Designing a minibinder against a TlpA family protein disulfide reductase

The target was a TlpA family protein disulfide reductase from Chitinophaga.

Target sequence: MNAFVMIWSFWMAAAVTRVSPAELESRLNRTDSPVVVNLWATWCAPCVEELPYFEKAAKKYPGVKFIYLSLDLDDAYPHQINAFIQKLGLTGEVWWMEESNANKYASIIDAQWKGSLPATLFIHPGKKYRKFVQGAMDEGAVMREVEWLVKNKSY

Starting binder, the first reference: QISQIDLFKSLYKKYTKKYLKKGLFEEKKEERESAIRKEAKENGYSEEFADQVIEALDQKYKRKLKEAQ

In silico complex, binder last:
């Protein structure tokens, strides 16, 4: 345990990835693994408050892909979003939706979604499983939904 | 009901135009913040939401000050 370990930590710095609506749809359709998509913004306090629960679930279920999709306006990208990644210690993938008009991508998330935050999409493409939860979730709710996502069978 | 995202965008753009672009941001700080809190409350949103709109606008103002240097 020496100076070389500290050098390796430098290379793992998290950074937000810019996505379009088409890229969001393509990436969600290409995965075979279970996915959790959490919709948040740096200005959304209940979004930020629930993120540690999703990080706990990510550590417990490493086979599940956790995506934190930021809906911040473009002047928060990338610096303010990256600052929140660091402050919260987020280890999942953080994406920024470059399209500011939620009406143009809401159907990719859920047809009934009217742009309220927070919201979370649970998908298992291989099992044709899809569940959308609107509103803040406590830790128990997050763990139950992720457990169900992993154990749920195909329809 | 107007969504949280749509209201945030609307307030951010409105108050940028009304105060920041007109050079009134610091001069009319209390008027600006009071108006934002009132609009948030009228749309069923918390003081915490209003604080986030205010903070986002403050950050935009600070960036504009640095660009003018």

All structures and outcomes here were computed rather than measured, with each substitution's effect inferred from a predicted interface.

Trial 1. The binder took three substitutions: phenylalanine 8 to glutamate, glutamate 48 to leucine and arginine 63 to lysine. The variant looked like a far worse binder in the prediction and was dropped. In the reference, Phe8 on the first helix rested against target Trp43, Arg63 on the third formed a salt bridge with target Asp75, and Glu48 made no lasting contact. The variant could not be placed reliably. Exchanging an aromatic ring for a charge beside tryptophan was a plausible cause, though not an isolated one.

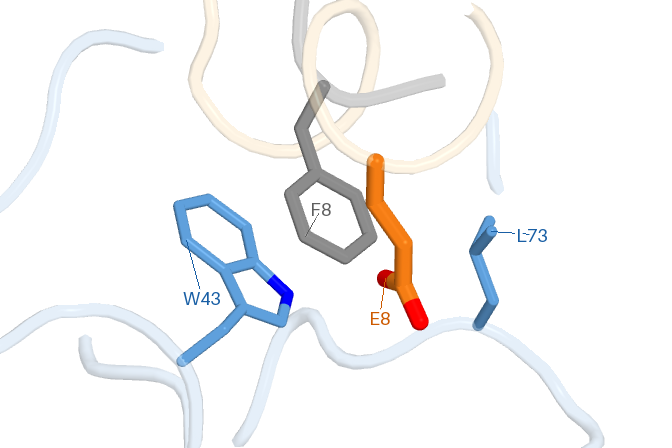
Phenylalanine 8 to glutamate near target Trp43 and Leu73, with the old side chain gray, the new one orange and target residues blue. The close-ups each come from a single predicted structure, whose polar contacts are dashed; only those that persist from model to model count as bonds in the text.

Trial 2. Changing isoleucine 5 to phenylalanine, phenylalanine 8 to methionine and glutamine 59 to isoleucine seemed highly unfavorable to predicted binding, so the reference stayed. Binder Ile5 had lain against target Trp113 and Gly115, Phe8 against target Trp43, while Gln59 only grazed target Gln80. No dependable binding arrangement emerged. All three new side chains were hydrophobic, which suggested that shape mattered as well as greasiness.

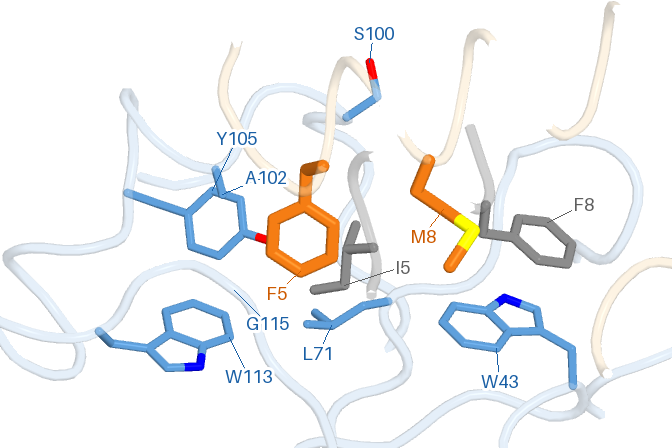
Isoleucine 5 to phenylalanine and phenylalanine 8 to methionine, with target residues including Trp43, Trp113 and Gly115.

Trial 3. Following glutamine 4 to tyrosine and glutamine 59 to isoleucine, the complex was predicted to be much less stable, and neither was kept. Both glutamines had made only glancing contacts, the first with target Gly115 and Leu117, the second with target Gln80. The variant's position was too uncertain to interpret, and those faint contacts did not explain the loss.

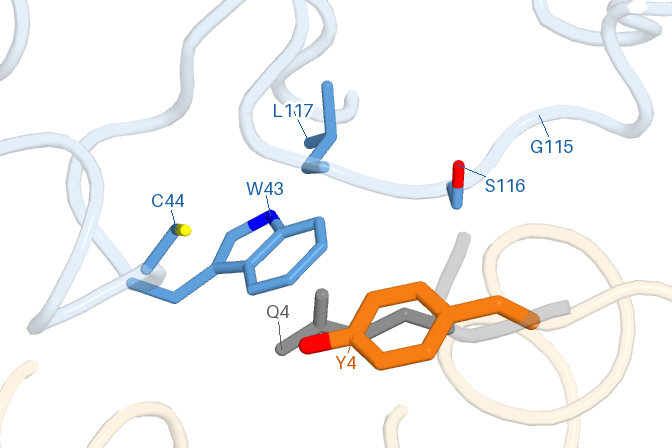
Glutamine 4 to tyrosine, with target Trp43, Cys44, Gly115, Ser116 and Leu117.

Trial 4. With phenylalanine 49 to tyrosine, the binder was expected to hold the target about as before, and the reference was unchanged. Neither ring at this third-helix position consistently reached the target. Elsewhere, binder Gln4 and Lys9 gained hydrogen bonds to the backbones of target Ser116 and Ser100, respectively, without evident benefit.

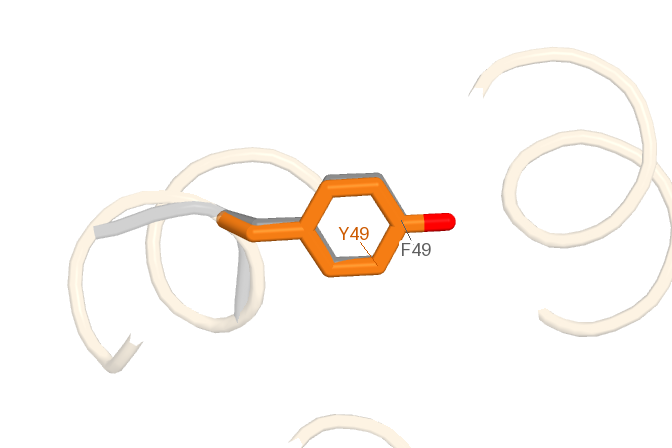
Phenylalanine 49 to tyrosine, with the old binder laid onto the new pose and no target residue near enough to draw.

Trial 5. As for leucine 65 to lysine, the binder ended up binding better in the prediction, and this variant became the reference. The position lay late in the third helix and stayed clear of the target with either residue. Lysine generally suits a solvent-exposed helix better than leucine does, but the contacts offered no explanation.

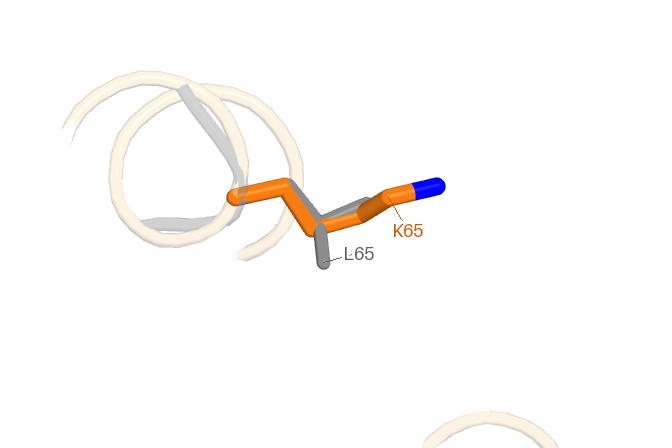
Leucine 65 to lysine, with the old binder laid onto the new pose and no target residue within drawing range.

Trial 6. I would call lysine 9 to alanine with glutamine 52 to methionine a big winner for predicted binding, and both were carried forward. Binder Ala9 kept the lysine's contact with target Leu73 but gave up its contact and hydrogen bond with target Ser100. Where Gln52 had touched only target Trp43, Met52 also reached Cys44, Ala45 and Pro46, a largely nonpolar patch suited to a flexible hydrophobic chain. The binder shifted as well. Its Ser3 met target Gly115, its Gln4 hydrogen-bonded to the backbone of target Leu117, and its Ile5 made a backbone-to-backbone hydrogen bond with Gly115. Binder Glu55 and Ala56 left target Trp43, and Gln59 lost a bond to target Thr42. The new seating probably helped, but neither substitution could be credited alone.

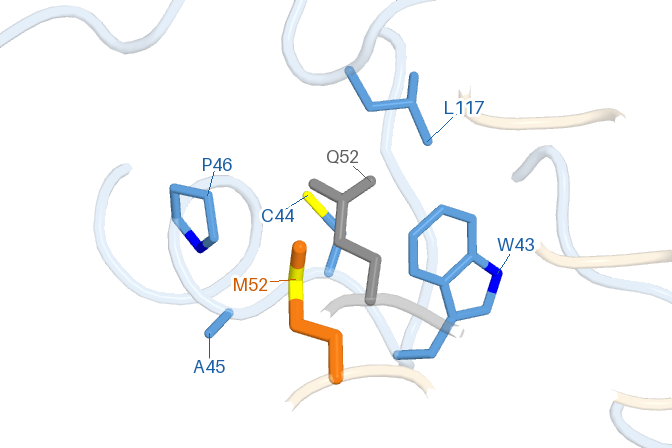
Glutamine 52 to methionine, with target Trp43, Cys44, Ala45, Pro46 and Leu117.

Trial 7. The variant with serine 3 to aspartate and aspartate 6 to asparagine looked like a worse binder when modelled, and was set aside. Binder Asp3 lost the serine's contact with target Gly115, while Asn6, like the aspartate, only brushed the region around target Ser100 and Ala102. The hydrogen bonds from binder Gln4 and Ile5 to target Leu117 and Gly115 disappeared, and the earlier contacts of binder Glu55, Ala56 and Gln59 returned. The binder appeared to have slipped toward its former seating.

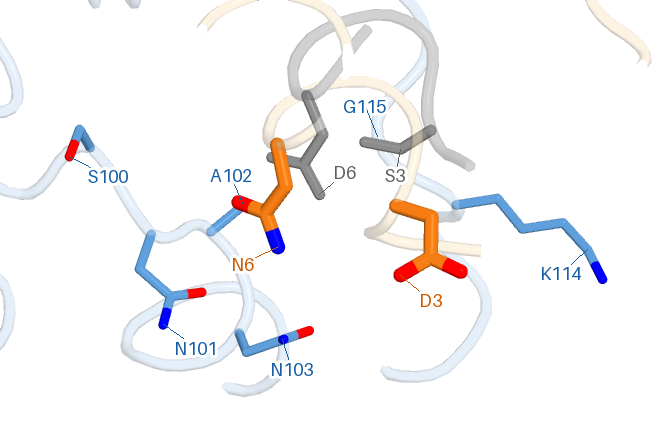
Aspartate 6 to asparagine and serine 3 to aspartate, with target Ser100 to Asn103, Lys114 and Gly115.

Trial 8. Placing aspartate 6 to glycine, phenylalanine 8 to histidine and methionine 52 to isoleucine in the reference seemed very unfavorable to computed binding, and all were discarded. No trustworthy complex was obtained. Binder Phe8 and Met52 had both leaned on target Trp43, whereas Asp6 had hardly engaged the target. Histidine is more polar than phenylalanine, isoleucine has less reach than methionine, and glycine destabilizes helices, so any of the three could have contributed.

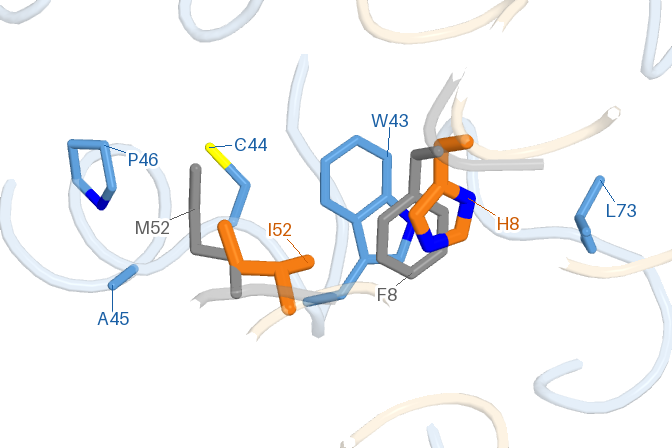
Methionine 52 to isoleucine and phenylalanine 8 to histidine, with target Trp43, Cys44, Ala45, Pro46 and Leu73.

Trial 9. Following aspartate 6 to asparagine alone, the modelled complex was far less stable, so the reference stood. Binder Asn6 did gain a hydrogen bond to the backbone of target Ala102. However, binder Ser3 left target Gly115, and the bonds from Gln4 and Ile5 to target Leu117 and Gly115 were again lost. The new bond apparently could not repay the loss of that grip on the target's loop.

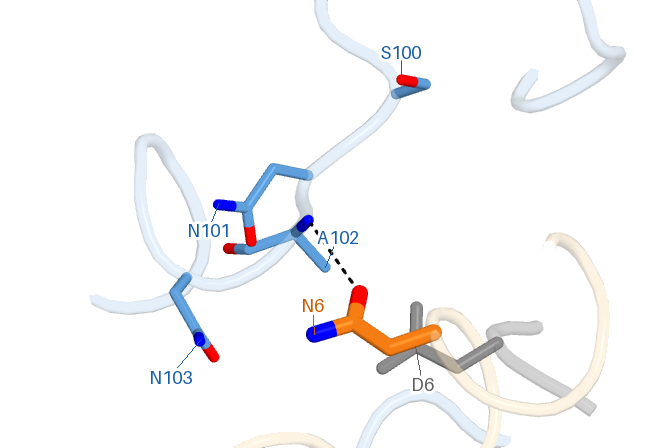
Aspartate 6 to asparagine, with target Ser100, Asn101, Ala102 and Asn103.

Trial 10. Once aspartate 6 to asparagine, phenylalanine 8 to tyrosine and lysine 17 to glutamate were combined, the binder was predicted to bind more tightly, and it became the reference. Binder Asn6, whose amide can both donate and accept hydrogen bonds, now bonded to target Asn101 and the Ala102 backbone, and the grip on the Gly115 loop survived. Binder Tyr8 kept an aromatic ring against target Trp43 and also reached Leu73. Position 17 remained away from the target. Since asparagine alone had fared badly, its value evidently depended on its companions. Tyr8 may have steadied the helix, but was never tested separately.

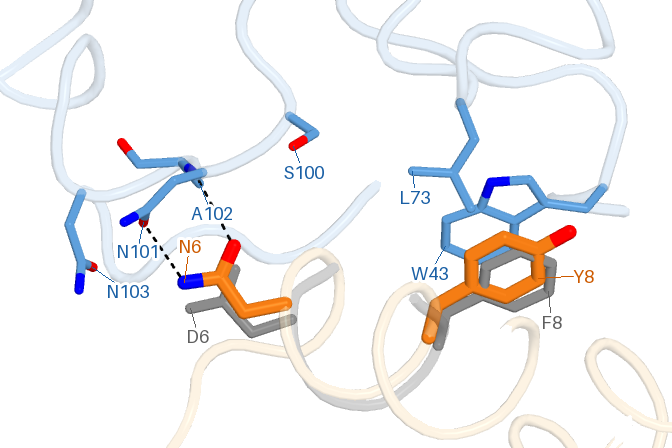
Aspartate 6 to asparagine and phenylalanine 8 to tyrosine, with target Trp43, Leu73 and Ser100 to Asn103.

Trial 11. As for alanine 56 to valine, the binder ended up with worse predicted binding, and alanine stayed. Both residues only skimmed target Trp43, but with valine, binder Met52 lost touch with target Cys44 and Ala45. The branched side chain, also less comfortable in a helix, may have nudged the methionine one turn away out of place.

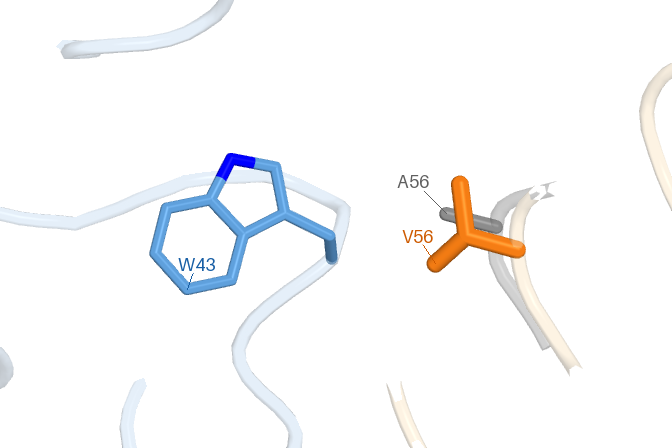
Alanine 56 to valine, beside target Trp43.

Trial 12. I would call serine 3 to aspartate, tyrosine 12 to phenylalanine and lysine 13 to glutamate, taken together, a heavy loser for predicted binding, and none was retained. Binder Asp3 touched target Lys114 instead of Gly115. Phe12 still lay against target Leu73 and Asp75 but lacked the hydroxyl that had hydrogen-bonded to Asp75. Glu13 lost the lysine's contact with Leu73. Binder Gln4 also lost its backbone bond to target Gly115. Removing a donor and adding negative charge near Asp75 plausibly hurt, though the blame could not be divided.

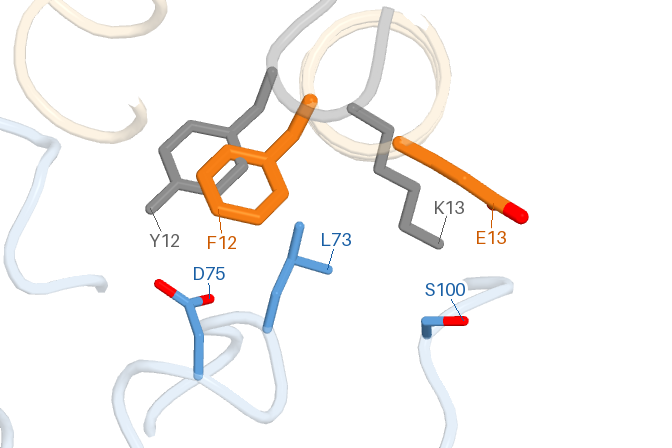
Tyrosine 12 to phenylalanine and lysine 13 to glutamate, with target Leu73, Asp75 and Ser100.

Trial 13. The glutamine 4 to phenylalanine variant looked like a much worse binder in the computation and was rejected. Binder Gln4 had rested against target Trp43 and Ser116, bonding through its backbone to Gly115 and through its side chain to the Leu117 backbone. Phenylalanine kept the surface contacts but neither bond. Binder Ile5 came away from target Ala102 and Trp113, while Ile2 picked up contacts with Ala102 and Asn103. The loop's exposed backbone seemed to need a slim polar partner.

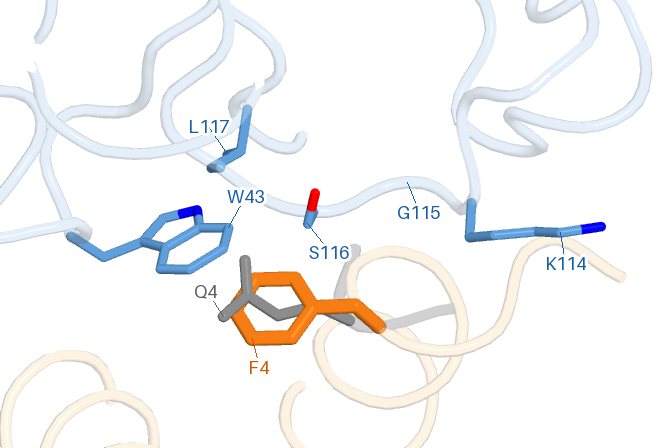
Glutamine 4 to phenylalanine, with target Trp43 and Lys114 to Leu117.

Trial 14. Alanine 9 to phenylalanine seemed strongly unfavorable to modelled binding, and the reference was kept. The ring added contacts with target Asp72 and Ser100 to the existing one with Leu73. Yet binder Gln4 lost target Trp43 and its backbone bond to Gly115, and Ile5 traded target Ala102 for Trp43. The extra bulk probably levered the first helix out of its seat.

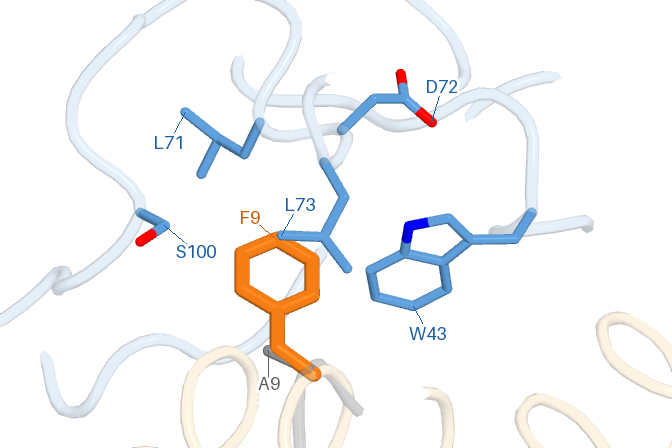
Alanine 9 to phenylalanine, with target Trp43, Leu71, Asp72, Leu73 and Ser100.

Trial 15. Following alanine 9 to methionine, the complex was predicted to be far less stable, so alanine remained. Binder Met9 touched target Leu73 and Ser100, but Gln4 suffered the same losses as in trial 14, and Tyr8 parted from Leu73. That even a flexible chain did this suggested that size was the problem, in keeping with the earlier gain when lysine was removed here.

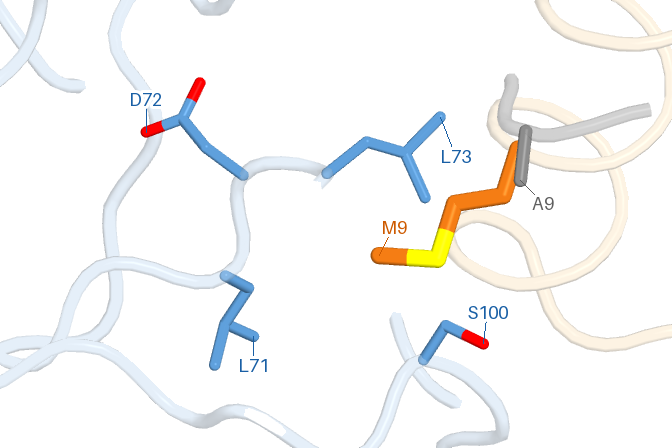
Alanine 9 to methionine, with target Leu71, Asp72, Leu73 and Ser100.

Trial 16. With glutamine 4 to tyrosine and asparagine 6 to aspartate, the binder was expected to bind much more loosely, and the reference held. Binder Tyr4 lay against target Trp43, Ser116 and Leu117 without either of the glutamine's hydrogen bonds. Asp6 lost the bonds to target Asn101 and Ala102. Both ways of anchoring the helix were thus weakened, and the result agreed with the other aromatic substitutions at position 4.

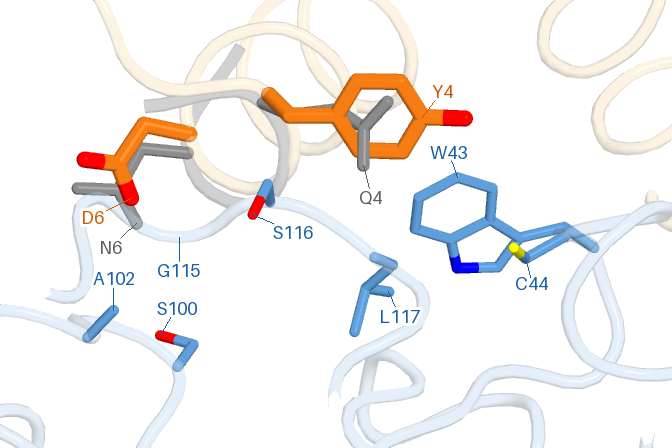
Glutamine 4 to tyrosine and asparagine 6 to aspartate, with target residues including Trp43, Ala102, Gly115 and Leu117.

The best design was the reference from trial 10, carrying Asn6, Tyr8, Ala9, Glu17, Met52 and Lys65. Its interface was modelled with confidence, and its predicted binding was far better than that of the start.

Final binder: QISQINLYASLYKKYTEKYLKKGLFEEKKEERESAIRKEAKENGYSEEFADMVIEALDQKYKRKKKEAQ

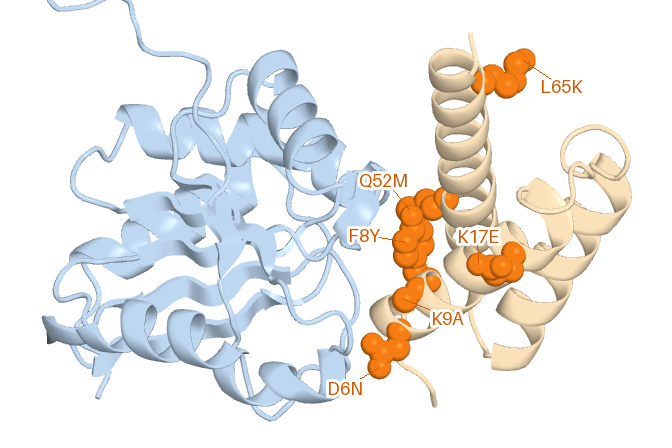
The whole final complex, with the target pale blue, the binder pale orange and side chains that differ from the start as orange spheres.

The predictions favored a binder whose first helix began snugly against the target's Gly115 to Leu117 loop. That meant keeping Ser3, a hydrogen-bonding glutamine at 4 and a hydrophobic isoleucine at 5 against target Trp113. They favored an aromatic ring at 8 spanning target Trp43 and Leu73, a small residue at 9, and methionine at 52 along target Trp43 to Ala45, although positions 8 and 52 were only changed alongside others. Asparagine at 6 was favored only in company with Tyr8 and Glu17. Target Asp75 was met by the hydroxyl of binder Tyr12 and the positive charges of Lys60 and Arg63, none tested alone.

The predictions disfavored aromatic rings at 4, bulk at 9 and valine at 56, and gave no support to aspartate at 3. Above all, they argued against buying a new local contact at the cost of the hydrogen bonds to the target's loop backbone.